# Designing a nanobody against TsaE

The starting design is a 114-residue nanobody modelled against a helical stretch and neighbouring strand of TsaE, a tRNA threonylcarbamoyladenosine biosynthesis protein from Candidatus Uhrbacteria. Every structure here, and every gain, loss or tie, is computed rather than measured.

Target sequence: MSTYVTHSVEEMHVLAKAWLPEMIASKSVLLSGDLGSGKTTFVQGVGRALGVKRLIKSPTFALVHEYRVAHADVDVLVHADLYRLRDVDAATLADLGLDEALANPRALVCIEWPERMTFSVSGMTLKFSVDGRNRALIKS

Starting nanobody: QVQLVESGGGLVQVGGSLRLSCVVSGSVSEILEMGWYRQAPGKRREMVADIIMDTIISYAGSVKGRFTISRDNAKKTSYLQMNNVKPEDTGVYYCRLTSDPSYWGQGTQVTVSS

Computed backbone of the complex, before any changes:
Amino acid sequence: MSTYVTHSVEEMHVLAKAWLPEMIASKSVLLSGDLGSGKTTFVQGVGRALGVKRLIKSPTFALVHEYRVAHADVDVLVHADLYRLRDVDAATLADLGLDEALANPRALVCIEWPERMTFSVSGMTLKFSVDGRNRALIKS
Amino acid sequence: QVQLVESGGGLVQVGGSLRLSCVVSGSVSEILEMGWYRQAPGKRREMVADIIMDTIISYAGSVKGRFTISRDNAKKTSYLQMNNVKPEDTGVYYCRLTSDPSYWGQGTQVTVSS
């Protein structure tokens, strides 16, 4: 467990780039933390590191967005935000298409608000918090 | 071919200081993250300090305030300044260059004696 402090959006994006190989190896990234703590900004950094040209928007209303990528190991970035849901079970996850995404060896799945799930999904865990004007990330 | 070579290990008295260096050689286009890890006898290798670019730094709680990581990008070198060392700092210190898979140095022994 390691704590990192970022001082800008640019540093958040650098962190995502530096950790991209580990995230790809983990297949999924679980992003917890309050609103405004930097979760979506981090996923934007993941997309930038993967060469996604399209603006990555918070998927809060649509729940899930998919982005095709041209990368040696990843074909699609899947960005989910479970903020608006409660007690997400396996059936709900399947209704969102996230079960197929998590089973896809060439997908990188980023899930915001993973604590809304009633079961565990394996992956790289990042906890975001605000530290004054900065953002703190705990990597596990 | 990328190689990491640690230096600066040795015997140091409790409360003393020691500076470790790690030089990266070979063809490396971009070095984002460099780290220092250590392994005591019978223990797992643990992170000591990590630096991403020049500005994002993380320390293990056991060394925070006593150790300082830095880097010199022109020399492709990472440094670990160890101050106020304790017996529990004894171990083999490894430099890491993060990639998939990661590159590791051969390690340098640090022994803290009273």

Numbering runs sequentially along each chain, not by an antibody scheme. The binder's CDR2 supplies most contacts: D50, I52, I56 and S58 surround target Y4, while M53 and T55 meet target V14 and E11. In CDR1, E30 forms a salt bridge with target K17, and L32 lies against target K17 and A18. CDR3 reaches target P21 through D100.

Each variant is made from, and compared with, the best design so far, called the baseline.

## Variant 1

Q: Would D50->F with D100->I disrupt binding to the target?

A: Yes, predicted binding is severely disrupted. In the baseline, binder D50 hydrogen-bonds to target Y4 and D100 rests on target P21. The variant cannot be placed reliably. Phenylalanine cannot keep that hydrogen bond, a plausible cost, but the two changes are not separated.

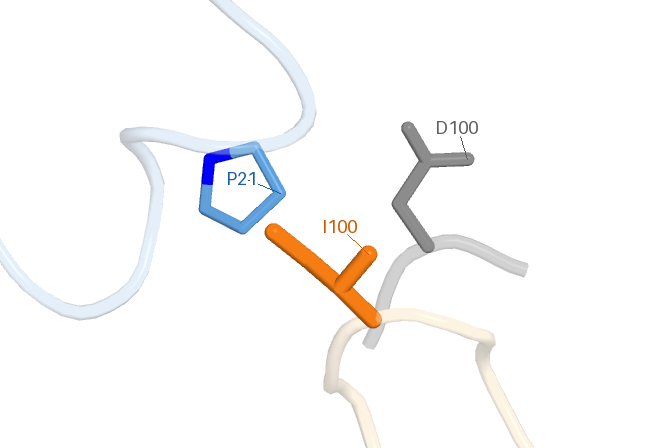
D100->I beside target P21, with the variant laid onto the earlier pose, the old side chain gray, the new one orange and the target blue. These views use one predicted model apiece and draw its polar contacts as dashes; the text goes by what most predictions agree on, which may be fewer bonds.

## Variant 2

Q: How does L32->Y rate as a modification?

A: Harmful, most likely. The CDR1 tyrosine keeps leucine's contacts with target K17 and A18 and adds a hydrogen bond to K17. However, binder E30 loses its salt bridge to that lysine, so the new bond may come at the expense of a more valuable charge pair.

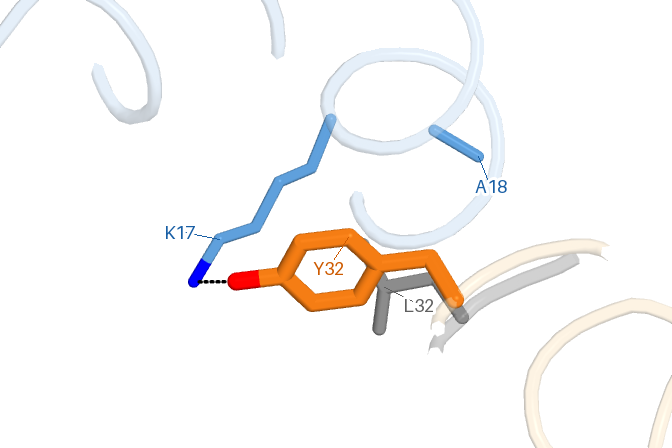
L32->Y with target K17 and A18.

## Variant 3

Q: Does I52->L with I56->V improve complementarity at the interface?

A: No, predicted binding worsens sharply. Binder residue 52 still meets target Y4 and L15 but loses W19, and residue 56 keeps target Y4 and E11 but loses L15. Thinner hydrophobic packing probably outweighs the relief of binder E33 no longer sitting close to the like-charged target E22.

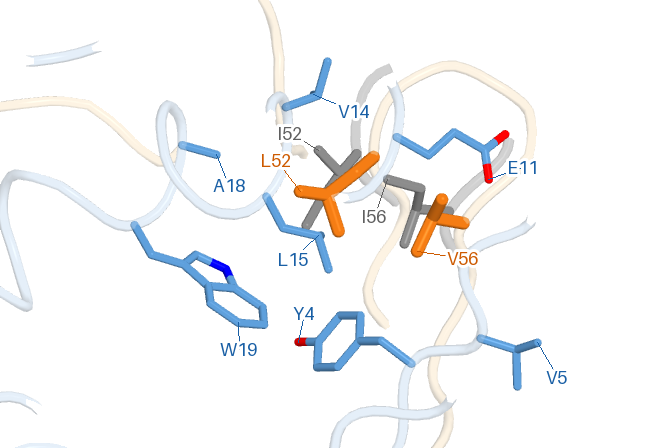
I52->L and I56->V among target residues including Y4, E11, L15 and W19.

## Variant 4

Q: What's the verdict on E30->Q with S58->R?

A: Strongly unfavourable in the model, which finds no convincing placement. Glutamine lacks the charge that pairs binder E30 with target K17. Arginine is far bulkier than binder S58, which hydrogen-bonds to the backbone of target T3 and lies against Y4. Either change could be responsible.

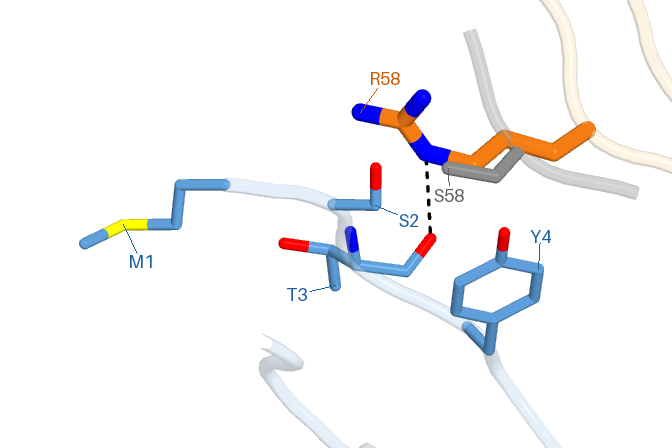
S58->R with target M1, S2, T3 and Y4.

## Variant 5

Q: Would the variant with I56->T and S58->T bind less well than the baseline?

A: Yes, far less well by prediction, and its position is uncertain. Threonine makes binder residue 56 smaller and more polar where isoleucine covers target Y4, E11 and L15. At 58 it keeps a hydroxyl but adds a methyl, which might crowd the target strand.

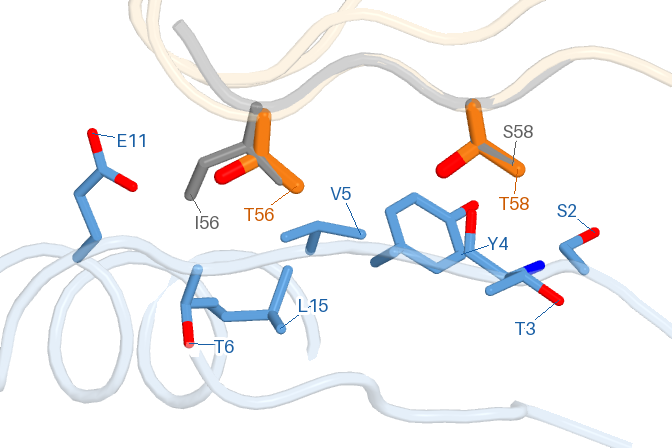
I56->T and S58->T laid onto the earlier pose, near target T3, Y4, E11 and L15.

## Variant 6

Q: Verdict on L32->F with I52->Y?

A: Predicted to be very detrimental, with no dependable binding arrangement. Binder L32 normally meets target K17 and A18, while I52 fits against target Y4, L15 and W19. Aromatic rings may be too large for one or both sites.

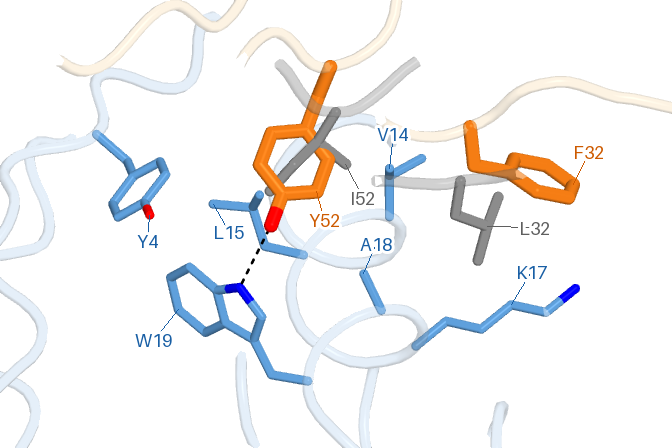
L32->F and I52->Y among target Y4, L15, K17, A18 and W19.

## Variant 7

Q: Would L32->Y with S58->T disrupt binding?

A: Yes, computed binding falls steeply, and the nanobody cannot be positioned with confidence. L32->Y alone, beside target K17, costs less in variant 2. This suggests that threonine at binder position 58 adds harm, perhaps by disturbing serine's fit against target T3 and Y4.

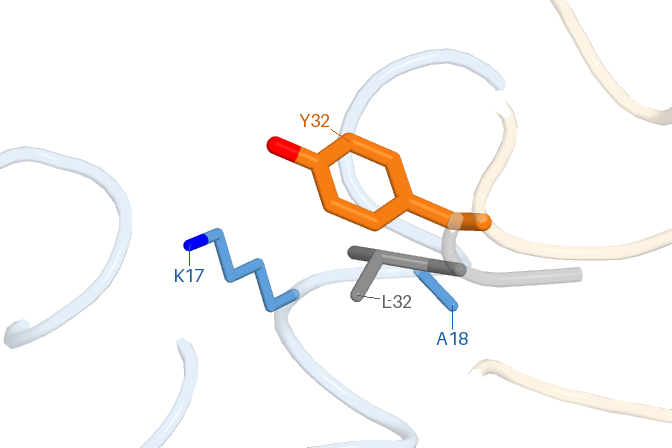
L32->Y beside target K17 and A18.

## Variant 8

Q: How do I52->V and S102->I rate together?

A: Beneficial, most likely. Binder V52 keeps target L15 but gives up Y4 and W19. In CDR3, where S102 has no consistent contact, I102 now lies against target E22. That added contact may compensate, or valine may let CDR2 settle better. Both changes enter the baseline.

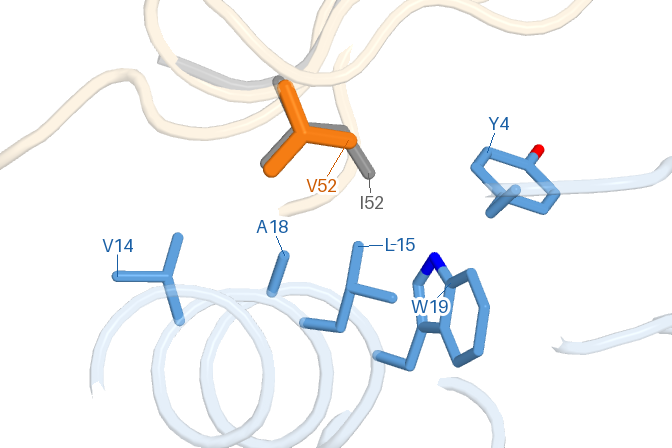
I52->V with target Y4, V14, L15, A18 and W19.

## Variant 9

Q: Does P101->R improve complementarity at the interface?

A: Yes, predicted binding improves. The proline has no stable contact and the arginine only grazes target P21, so the benefit looks indirect. Binder T98 now rests on P21, and two like-charge pairings disappear: binder E33 with target E22, and binder D100 with target D73. Binder T55 does lose its hydrogen bond to target E11. Replacing proline may let CDR3 rearrange, and the added positive charge may suit the nearby acidic residues. R101 joins the baseline.

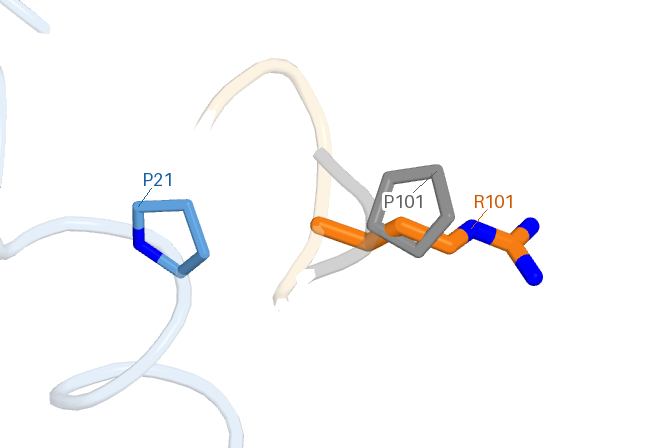
P101->R beside target P21.

## Variant 10

Q: What's the verdict on I56->A with R96->F?

A: Unfavourable, with much weaker predicted binding. Binder I56 covers target Y4, E11 and L15, whereas alanine only skims Y4, V5 and L15. In CDR3, R96 forms a salt bridge with target E22, despite sitting near the positive K139, and phenylalanine makes no lasting contact. A new contact between binder T55 and target E11 apparently cannot offset these losses.

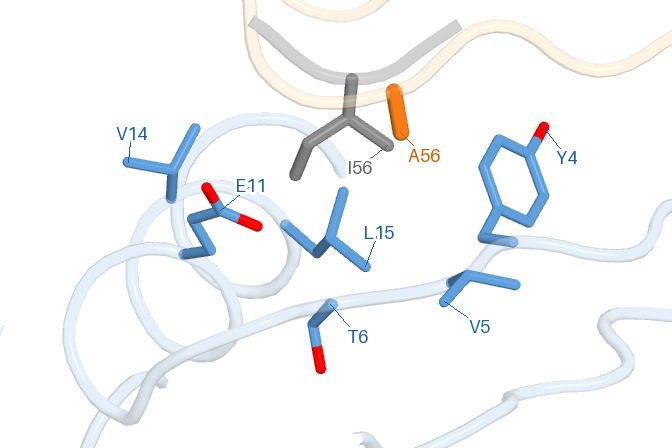
I56->A among target residues including Y4, V5, E11 and L15.

## Variant 11

Q: Would the variant with D50->S and S99->R bind less well than the baseline?

A: Yes, less well in the model. Binder S50 still touches target Y4 but loses aspartate's hydrogen bond. Residue 99 only brushes target P21 before and after, and binder I102 loses contact with P21. The missing hydrogen bond is a plausible cause, though a CDR3 shift could contribute.

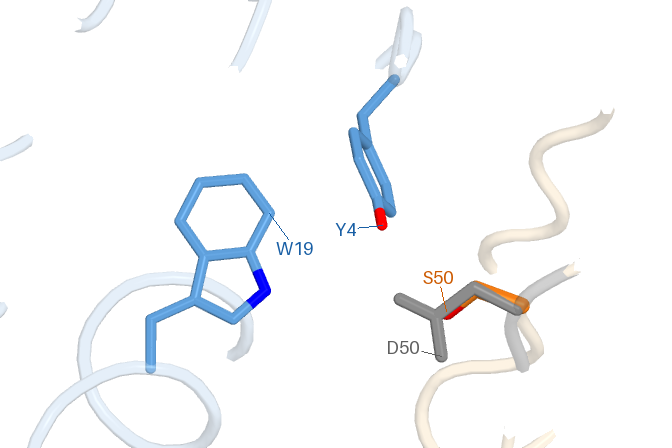
D50->S with target Y4 and W19.

## Variant 12

Q: Verdict on I56->V with T98->A?

A: Detrimental, by prediction. Binder V56 retains target E11 and L15 but loses Y4, and A98 gives up threonine's contact with target P21. Binder I102 also leaves target P21 and E22, and binder E33 loses a hydrogen bond to target W19. Although binder M53 gains target K17, the smaller side chains seem to loosen the interface overall.

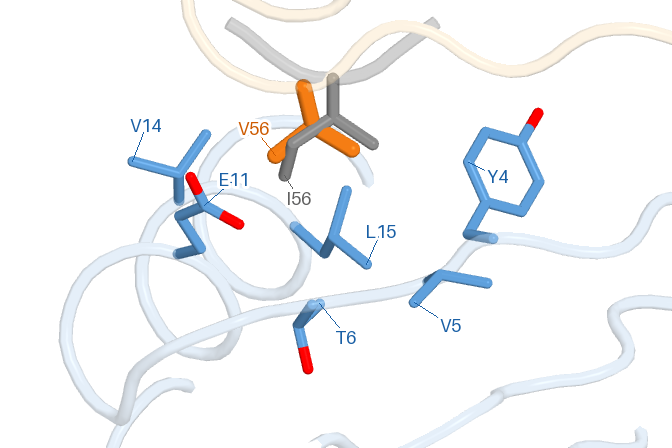
I56->V among target residues including Y4, E11 and L15.

## Variant 13

Q: Would S58->G disrupt binding?

A: Yes, predicted binding is badly disrupted. Without a side chain, binder residue 58 loses its hydrogen bond to the target T3 backbone and makes only glancing contact with T3 and Y4. Since the threonine and arginine variants also fare poorly, serine seems to offer the needed hydroxyl at a suitable size.

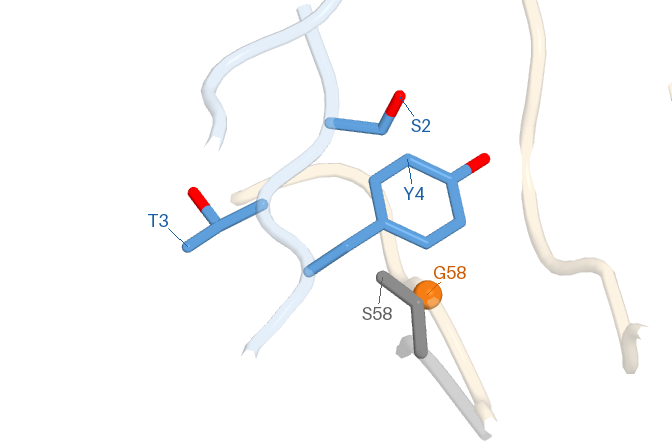
S58->G with target S2, T3 and Y4.

## Variant 14

Q: How does D100->S rate as a modification?

A: Neutral, most likely. In this baseline, binder D100 sits at the fringe of target P21, and serine does the same. The negative charge appears dispensable, but the change is not carried forward.

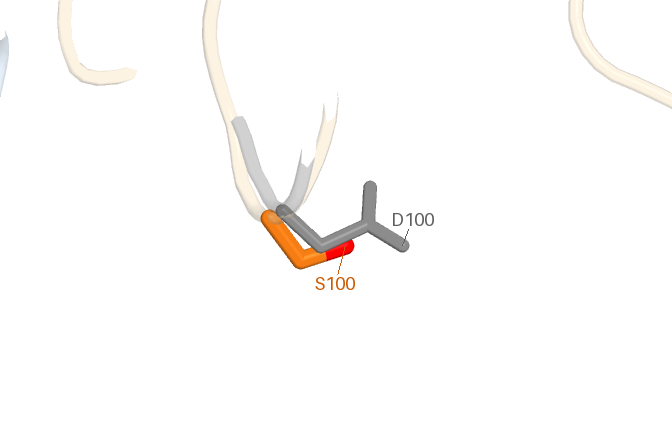
D100->S, with no target residue close enough to be drawn.

## Variant 15

Q: Does M53->G with D100->N improve complementarity at the interface?

A: Yes, computed binding improves. Glycine gives up most of methionine's contact with target V14, but binder V52 now reaches target Y4 and V14, and binder T55 regains its hydrogen bond to target E11. N100 remains marginal to target P21. The contacts suggest that glycine lets CDR2 settle closer, though it is not tested alone. Both changes enter the baseline.

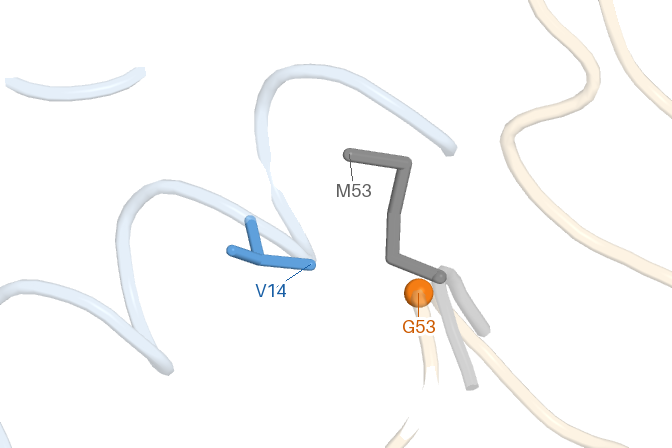
M53->G beside target V14.

## Variant 16

Q: What's the verdict on T55->P with I56->N?

A: Unfavourable, with a large predicted loss of binding. Proline removes binder T55's hydrogen bond to target E11. Binder N56 keeps target Y4 and L15 and hydrogen-bonds to the V5 backbone, but loses isoleucine's contacts with E11 and V14. Binder V52 also loses target Y4 and V14. The new polar bond seems a poor trade for that network.

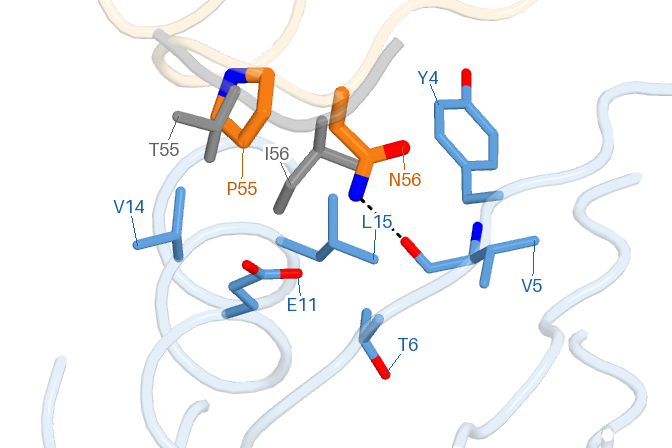
T55->P and I56->N among target residues including Y4, V5, E11, V14 and L15.

## The final design

The best design is variant 15, carrying I52->V, M53->G, D100->N, P101->R and S102->I. Its modelled interface is confident, and it is predicted to bind far better than the start.

Final nanobody: QVQLVESGGGLVQVGGSLRLSCVVSGSVSEILEMGWYRQAPGKRREMVADIVGDTIISYAGSVKGRFTISRDNAKKTSYLQMNNVKPEDTGVYYCRLTSNRIYWGQGTQVTVSS

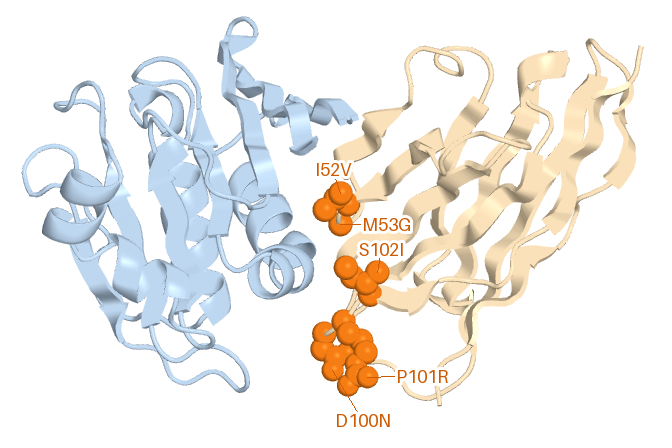
The final complex, with the target pale blue, the binder pale orange and side chains that differ from the start as orange spheres.

## What this target wants

The predictions favor a close-fitting CDR2 over target Y4, V14 and L15, with valine at binder position 52, isoleucine at 56 and glycine at 53. Around these, they favor hydrogen bonds from binder S58 to the target T3 backbone, D50 to target Y4, and T55 to target E11.

Along the helix, they favor acidic binder E30 opposite target K17, with leucine at 32, and basic binder R96 opposite target E22. Binder T98 and I102 cover target P21 and E22, R101 seems to help indirectly, and position 100 tolerates small polar residues.

They argue against tyrosine at binder position 32, removing or enlarging the serine side chain at 58, and shrinking or polarising residue 56. Every variant altered at 56 fares worse, though each carries a second change, so that lesson is less certain than the case for S58.